The binder covers a patch of UPF0102 protein A2243_00370, from an unclassified Candidatus Omnitrophota bacterium, made up of one face of a helix, the loop after it, a neighbouring strand and the tail of the chain.

Target sequence: MTFQRKKLGKEGEEAAVKFLVSNGYKIIKKNFRNYLGEIDIIAEDKDTICFVEVKTRSSDQYDSPFEAVSPKKQVKITRVAVSYLQSIDKMEAKARFDVIGIDYEKEGKERISIVKDAFEAQY

Starting design, a 69-residue minibinder: MKSLMYRLFESMTIEEFADMLLELFPPDSGFTLDDIEERFLEDPDIDPEEFRRRFREVRRAVEERRRRR

Predicted complex (target, then binder):
């Protein structure tokens, strides 16, 4: 992984957290990880636990659509999410998978968008 | 919206769901299949008759896999 991509990923996750809080979400976990994989952000939107994937891109990719979360990634995220819910004794919880896209413009401005319920659980 | 776990239960085969439960609740975890069933049935969006029928098959699949391990 290149240094620039790691730096953009960290900055993107921080921006995503601020965006979520400003939109009324409560942050539960950041960079959650277990032996099944990682989830960028776990948050609560009212009565729903949201497993959030953060995607970033630089200004040279601005006019391209964000890549969809691949089916394999959907399975990995789902497995981590289920394991998380089990670990907090909330297997009955309402939950969904959200995706935040962040575009960084050349002058350091950012545009943030969210797709709620971006994909269905795949196991 | 139904719970995440119930949506998975609806979309997966009996064998796939049994494998998931063993991954989440290994035999030495202290949870029983009765505990798991009780938790699912607490969700008011679940059809209890259909769930119990299908969960009986899941129980058989889990117990068979536990004997192999």
């Amino acid at each position: 992984m290149t240094f620039q991509r790691k730096k953009l990923g960290k900055e993107g996750e921080e921006a995503a957290v601020k965006f979520l809080v400003s939109n009324g979400y409560k942050i539960i976990k950041k960079n959650f990880r277990n032996y099944l994989g990682e989830i960028d952000i776990i948050a609560e939107d009212k009565d729903t636990i949201c497993f959030v994937e953060v995607k970033t891109r630089s200004s040279d990719q601005y006019d391209s659509p964000f890549e969809a979360v691949s089916p394999k990634k959907q399975v990995k995220i789902t497995r981590v999410a289920v394991s998380y819910l089990q670990s907090i004794d909330k297997m009955e919880a309402k939950a969904r998978f959200d995706v935040i896209g962040i575009d960084y413009e050349k002058e350091g401005k950012e545009r943030i968008s969210i797709v709620k319920d971006a994909f269905e659980a795949q196991y | 919206m139904k719970s995440l776990m119930y949506r998975l239960f609806e979309s997966m085969t009996i064998e796939e769901f049994a494998d998931m439960l063993l991954e989440l609740f290994p035999p030495d975890s202290g949870f029983t299949l009765d505990d798991i069933e009780e938790r699912f049935l607490e969700d008011p969006d679940i059809d209890p008759e259909e769930f119990r029928r299908r969960f009986r098959e899941v129980r058989r699949a889990v117990e068979e896999r536990r004997r192999r391990r």

The binder's first helix lies against target T78, V82, L85, A95 and F97, while its second reaches toward target Y123. All structures and binding effects here are inferred by computation, not observed. The starting design is the first running best.

When F to Y at position 25, D to N at 45 and E to D at 49 are introduced, the predicted complex is weaker. The binder's loop residue 25 rests on target Q86 and M91 with either ring, and the other sites make no lasting contact, so the contacts leave the loss unexplained.

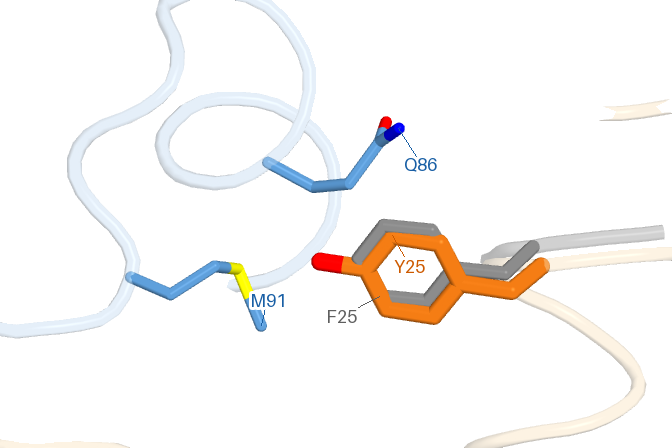
F to Y at position 25 beside target Q86 and M91, with the old side chain gray, the new one orange and target residues blue. Throughout, dashed lines are the polar contacts of just the one model drawn; the discussion ignores those that don't recur across predictions.

L to Q at position 8 with M to T at 20 may render the binder far less potent than the running best. Binder L8, in the first helix, sits against target T78 and A121, and M20, in the second, against Y123. The variant cannot be placed reliably, perhaps because polar side chains replace greasy ones.

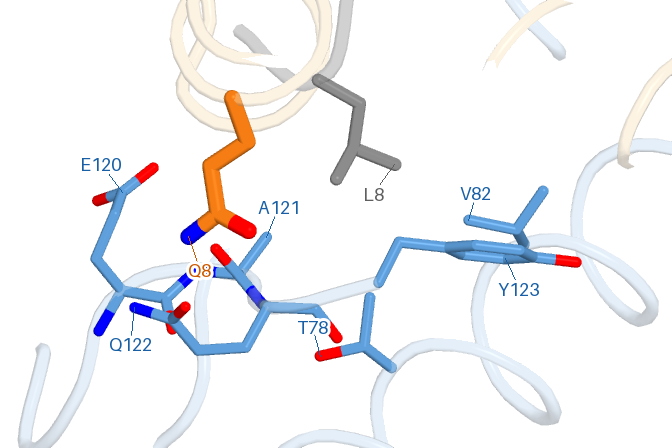
L to Q at position 8, overlaid on the earlier pose, near target T78, A121 and Y123.

Following T to S at position 13, E to D at 16 and F to Y at 25, the modelled complex is far more stable. Binder residues 13 and 16 stay off the target. Y25 keeps target Q86 but leaves M91, which binder R39 now touches. Since the same tyrosine appears in the first candidate, it cannot simply take the credit. All three substitutions carry forward as the running best.

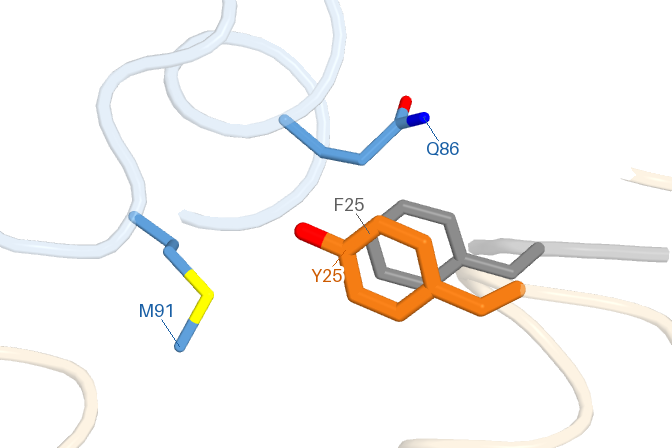
F to Y at position 25, with target Q86 and M91.

Benchmarked against the running best, the candidate with S to Y at position 3 and F to I at 40 ranks far lower for predicted binding, with no dependable pose. Binder S3 lies against target E92, and F40, in the third helix, against M91. A ring may crowd the first site, or losing one may loosen the second.

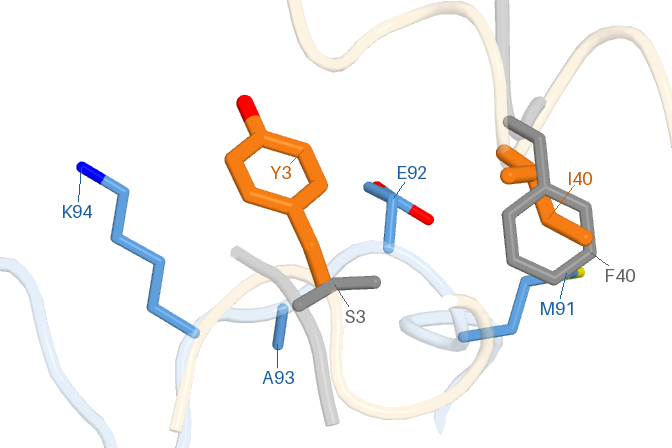
S to Y at position 3 and F to I at 40, overlaid on the earlier pose, near target M91 and E92.

Modelling suggests that with R to E at position 7, E to N at 23 and F to E at 31, the binder loses much of its affinity. Binder R7 hydrogen-bonds to the backbone of target A95, E23 hydrogen-bonds to Y123, and F31 touches M91. The new placement is uncertain, but glutamate at 7 cannot donate that bond and may be repelled by target E120.

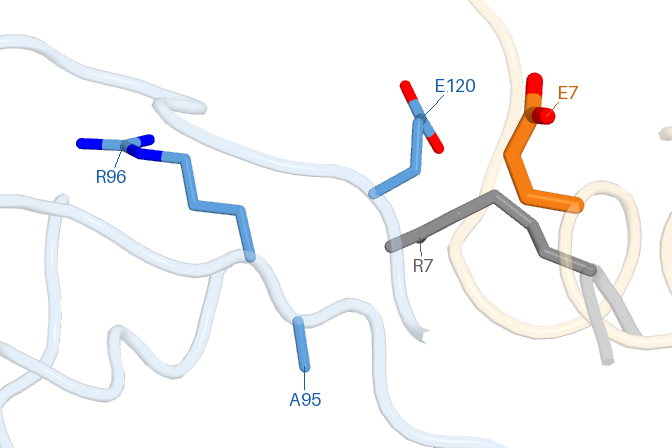
R to E at position 7, overlaid on the earlier pose, near target A95, R96 and E120.

Under R to D at position 7, L to R at 8 and E to L at 23, the predicted interface becomes far weaker, and no pose is convincing. Position 7 again turns acidic, a charge replaces the leucine against target T78, A121 and Y123, and leucine at 23 cannot hydrogen-bond to Y123. Any of these could be responsible.

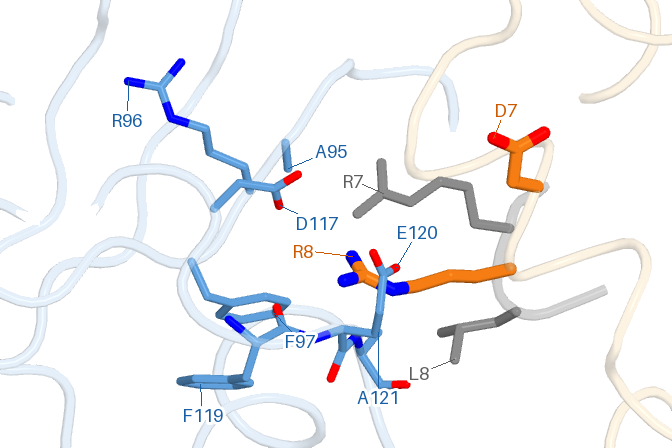
L to R at position 8 and R to D at 7, overlaid on the earlier pose, near target A95, E120 and A121.

When R to Q at position 7 and F to Y at 9 are introduced, the computed complex is far weaker. Binder Q7 keeps the bond to target A95, and residue 9 stays off the target. However, binder L4 shifts toward target A81 and V82, losing A95 and its backbone bond to A93, while binder M5 leaves V82. Preserving the bond at 7 seems insufficient to hold the first helix in place.

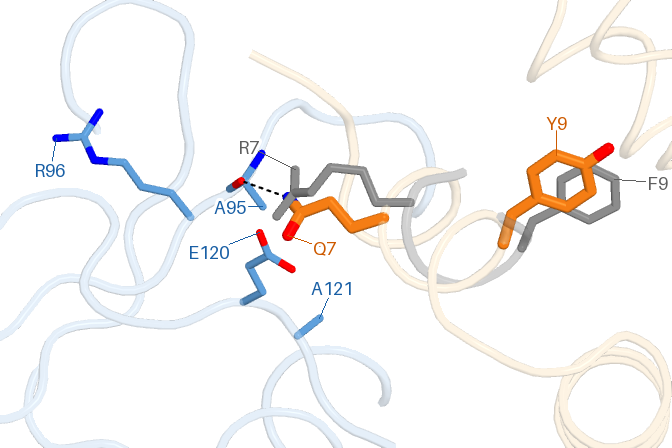
R to Q at position 7 and F to Y at 9, with target A95, R96, E120 and A121.

S to I at position 3, R to D at 7 and M to V at 20 are expected to make the binder far less potent. With no trustworthy pose, the cause is open: there is added bulk by target E92, no side-chain donor for A95, and a shorter reach toward Y123.

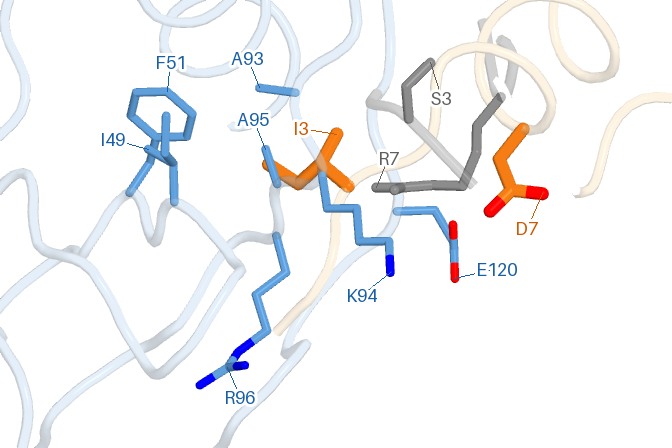
S to I at position 3 and R to D at 7, overlaid on the earlier pose, near target A93, A95 and E120.

Following M to W at position 1, L to V at 8 and R to N at 39, the predicted complex is far less stable and its geometry unresolved. Binder M1 only grazes target T48 and K94 through R96. Valine shortens the nonpolar contact at 8, and asparagine cannot form the salt bridges that binder R39, in the third helix, makes with target D89 and E92.

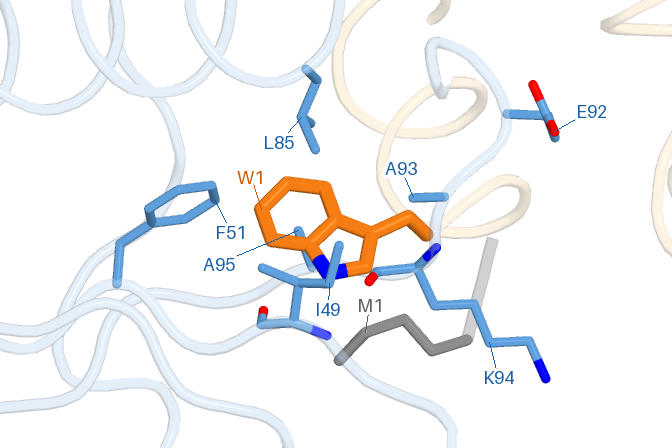
M to W at position 1, overlaid on the earlier pose, near target E92, K94 and A95.

Against the running best, L to R at position 4 with F to M at 31 ranks far lower for computed binding and yields no credible pose. Binder L4 nestles among target L85, A95 and F97, a nonpolar site that probably resists a charge. Trading the ring beside target M91 may also matter.

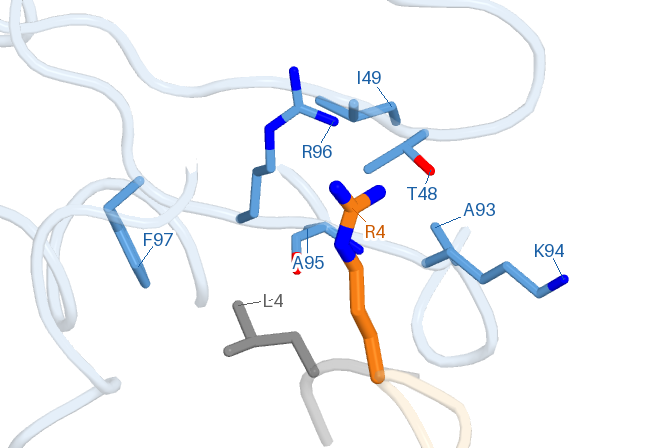
L to R at position 4, overlaid on the earlier pose, near target A93, A95 and F97.

With M to E at position 1 and Y to F at 25, modelling suggests a large loss of affinity. Binder E1 brushes only target K94, while F25 keeps Q86 and regains M91. These modest contact changes do little to explain so large a drop.

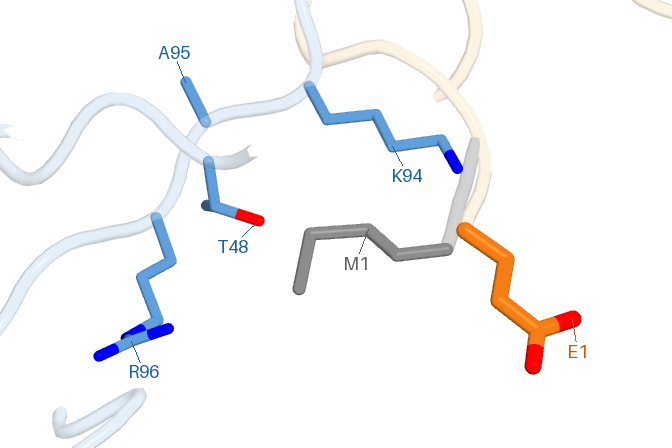
M to E at position 1, with target T48, K94, A95 and R96.

Under M to V at position 20 and I to W at 36, the modelled interface becomes far weaker. Binder V20 still meets target Y123, W36 in the third helix still meets M91, and R7 gains a salt bridge to D117. Yet binder L4 and M5 slip just as in the candidate with Q7, again suggesting that the seating of the first helix matters.

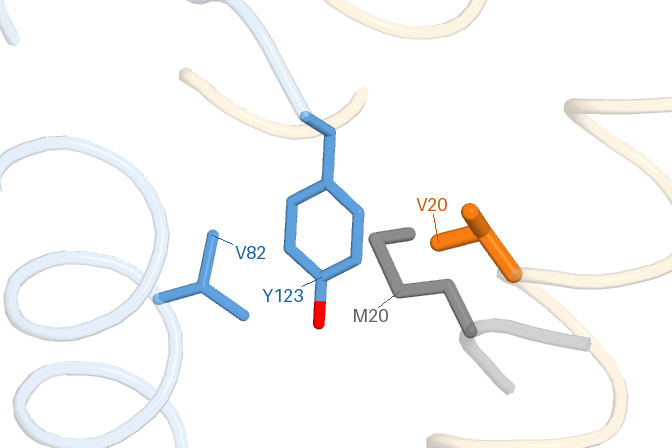
M to V at position 20, with target V82 and Y123.

When L to N at position 4, M to L at 5 and M to L at 20 are introduced, the predicted complex is far weaker, with no settled pose. Polar asparagine seems a poor match for the site at target L85 and F97, though branched leucines may also fit less well than the methionines against target V82, M91 and Y123.

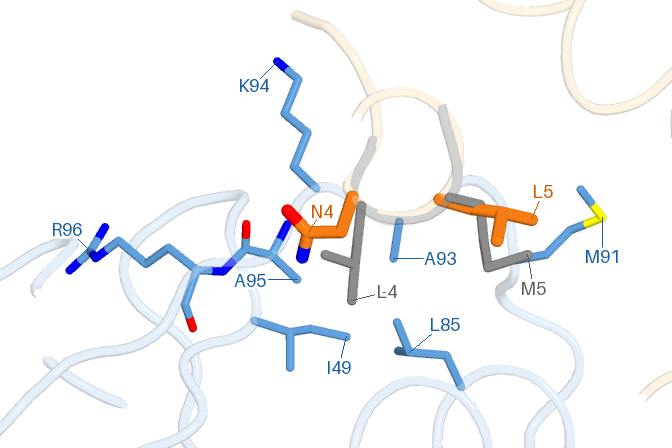
L to N at position 4 and M to L at 5, overlaid on the earlier pose, near target L85, M91 and A95.

S to H at position 3 with F to E at 40 may render the binder far less potent. Its placement is again uncertain. Histidine adds bulk by target E92, and glutamate puts a charge where a ring lay against M91, possibly upsetting the binder's own core too.

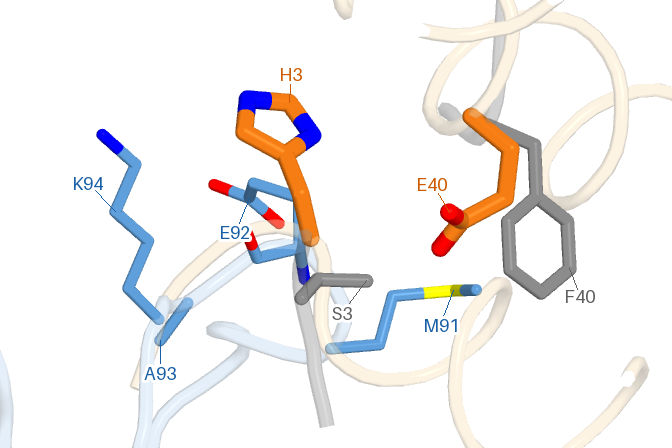
S to H at position 3 and F to E at 40, overlaid on the earlier pose, near target M91 and E92.

Following L to R at position 4 and R to K at 39, the computed complex is far less stable and lacks a reliable pose. Lysine retains the charge that suits target D89 and E92, so suspicion falls mainly on arginine in the binder's nonpolar anchor position, though it is never tested alone.

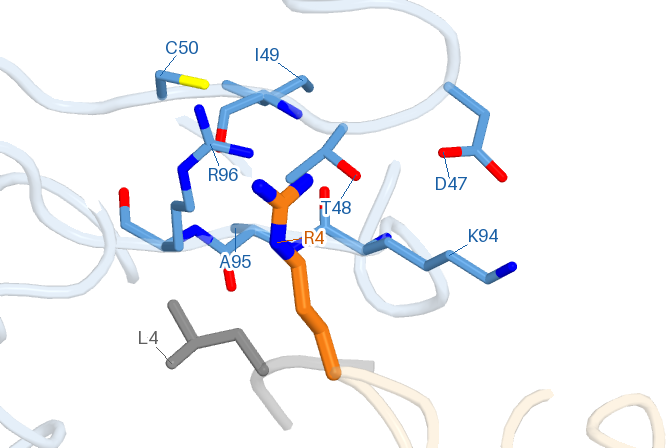
L to R at position 4, overlaid on the earlier pose, near target K94, A95 and R96.

Benchmarked against the running best, F to V at position 31 with R to K at 53 ranks higher for predicted binding. The binder's loop residue 31 gives up its contact with target M91, and residue 53, in the fourth helix, stays off the target. The ring therefore looks dispensable, but the contacts do not explain the gain. Both substitutions are kept.

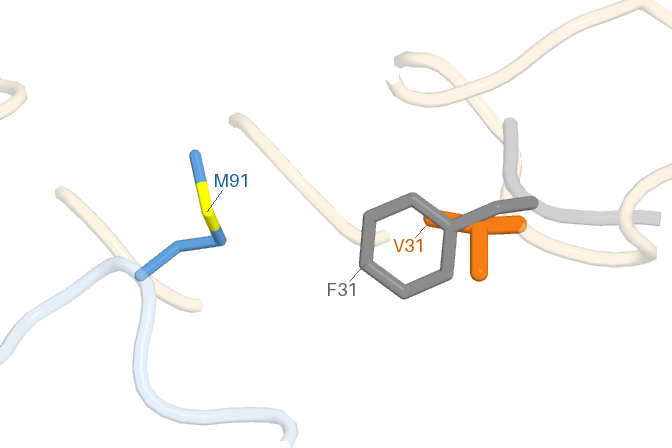
F to V at position 31, with target M91.

This candidate is the overall best, carrying S13, D16, Y25, V31 and K53. It is predicted to bind far better than the start, and its interface is modelled with confidence.

Final design: MKSLMYRLFESMSIEDFADMLLELYPPDSGVTLDDIEERFLEDPDIDPEEFRKRFREVRRAVEERRRRR

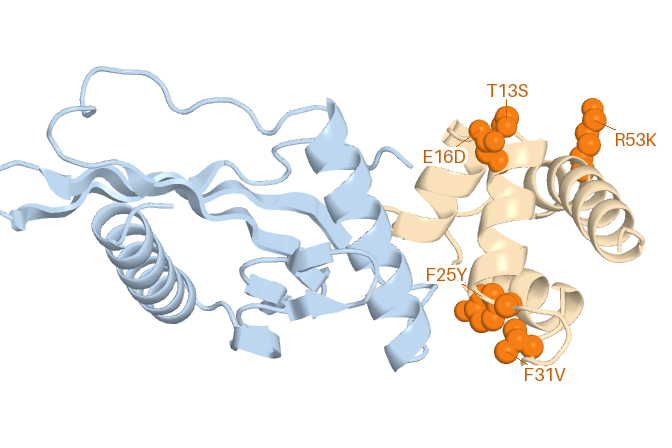
The final complex, with the target pale blue, the binder pale orange and side chains that differ from the start as orange spheres.

The predictions favor a well-seated, largely nonpolar first helix: binder L4 against target L85, A95 and F97, with its backbone bonded to A93; M5 against V82 and M91; and L8 against T78, A121 and Y123. Binder M12 and M20 also cover target Y123, while L24 meets V82 and Q86, and Y25 rests on Q86. Arginines suit the acidic rim, with binder R7 engaging target E120 and the A95 backbone, and R39 engaging D89 and E92.

The predictions disfavor polar or charged residues at binder positions 4 and 8, acids at 7, bulk at 3, and replacing M20, R39 or F40. Every substitution comes with others, so these preferences are inferred from combinations. Both gains leave the central contacts in place and change only peripheral positions.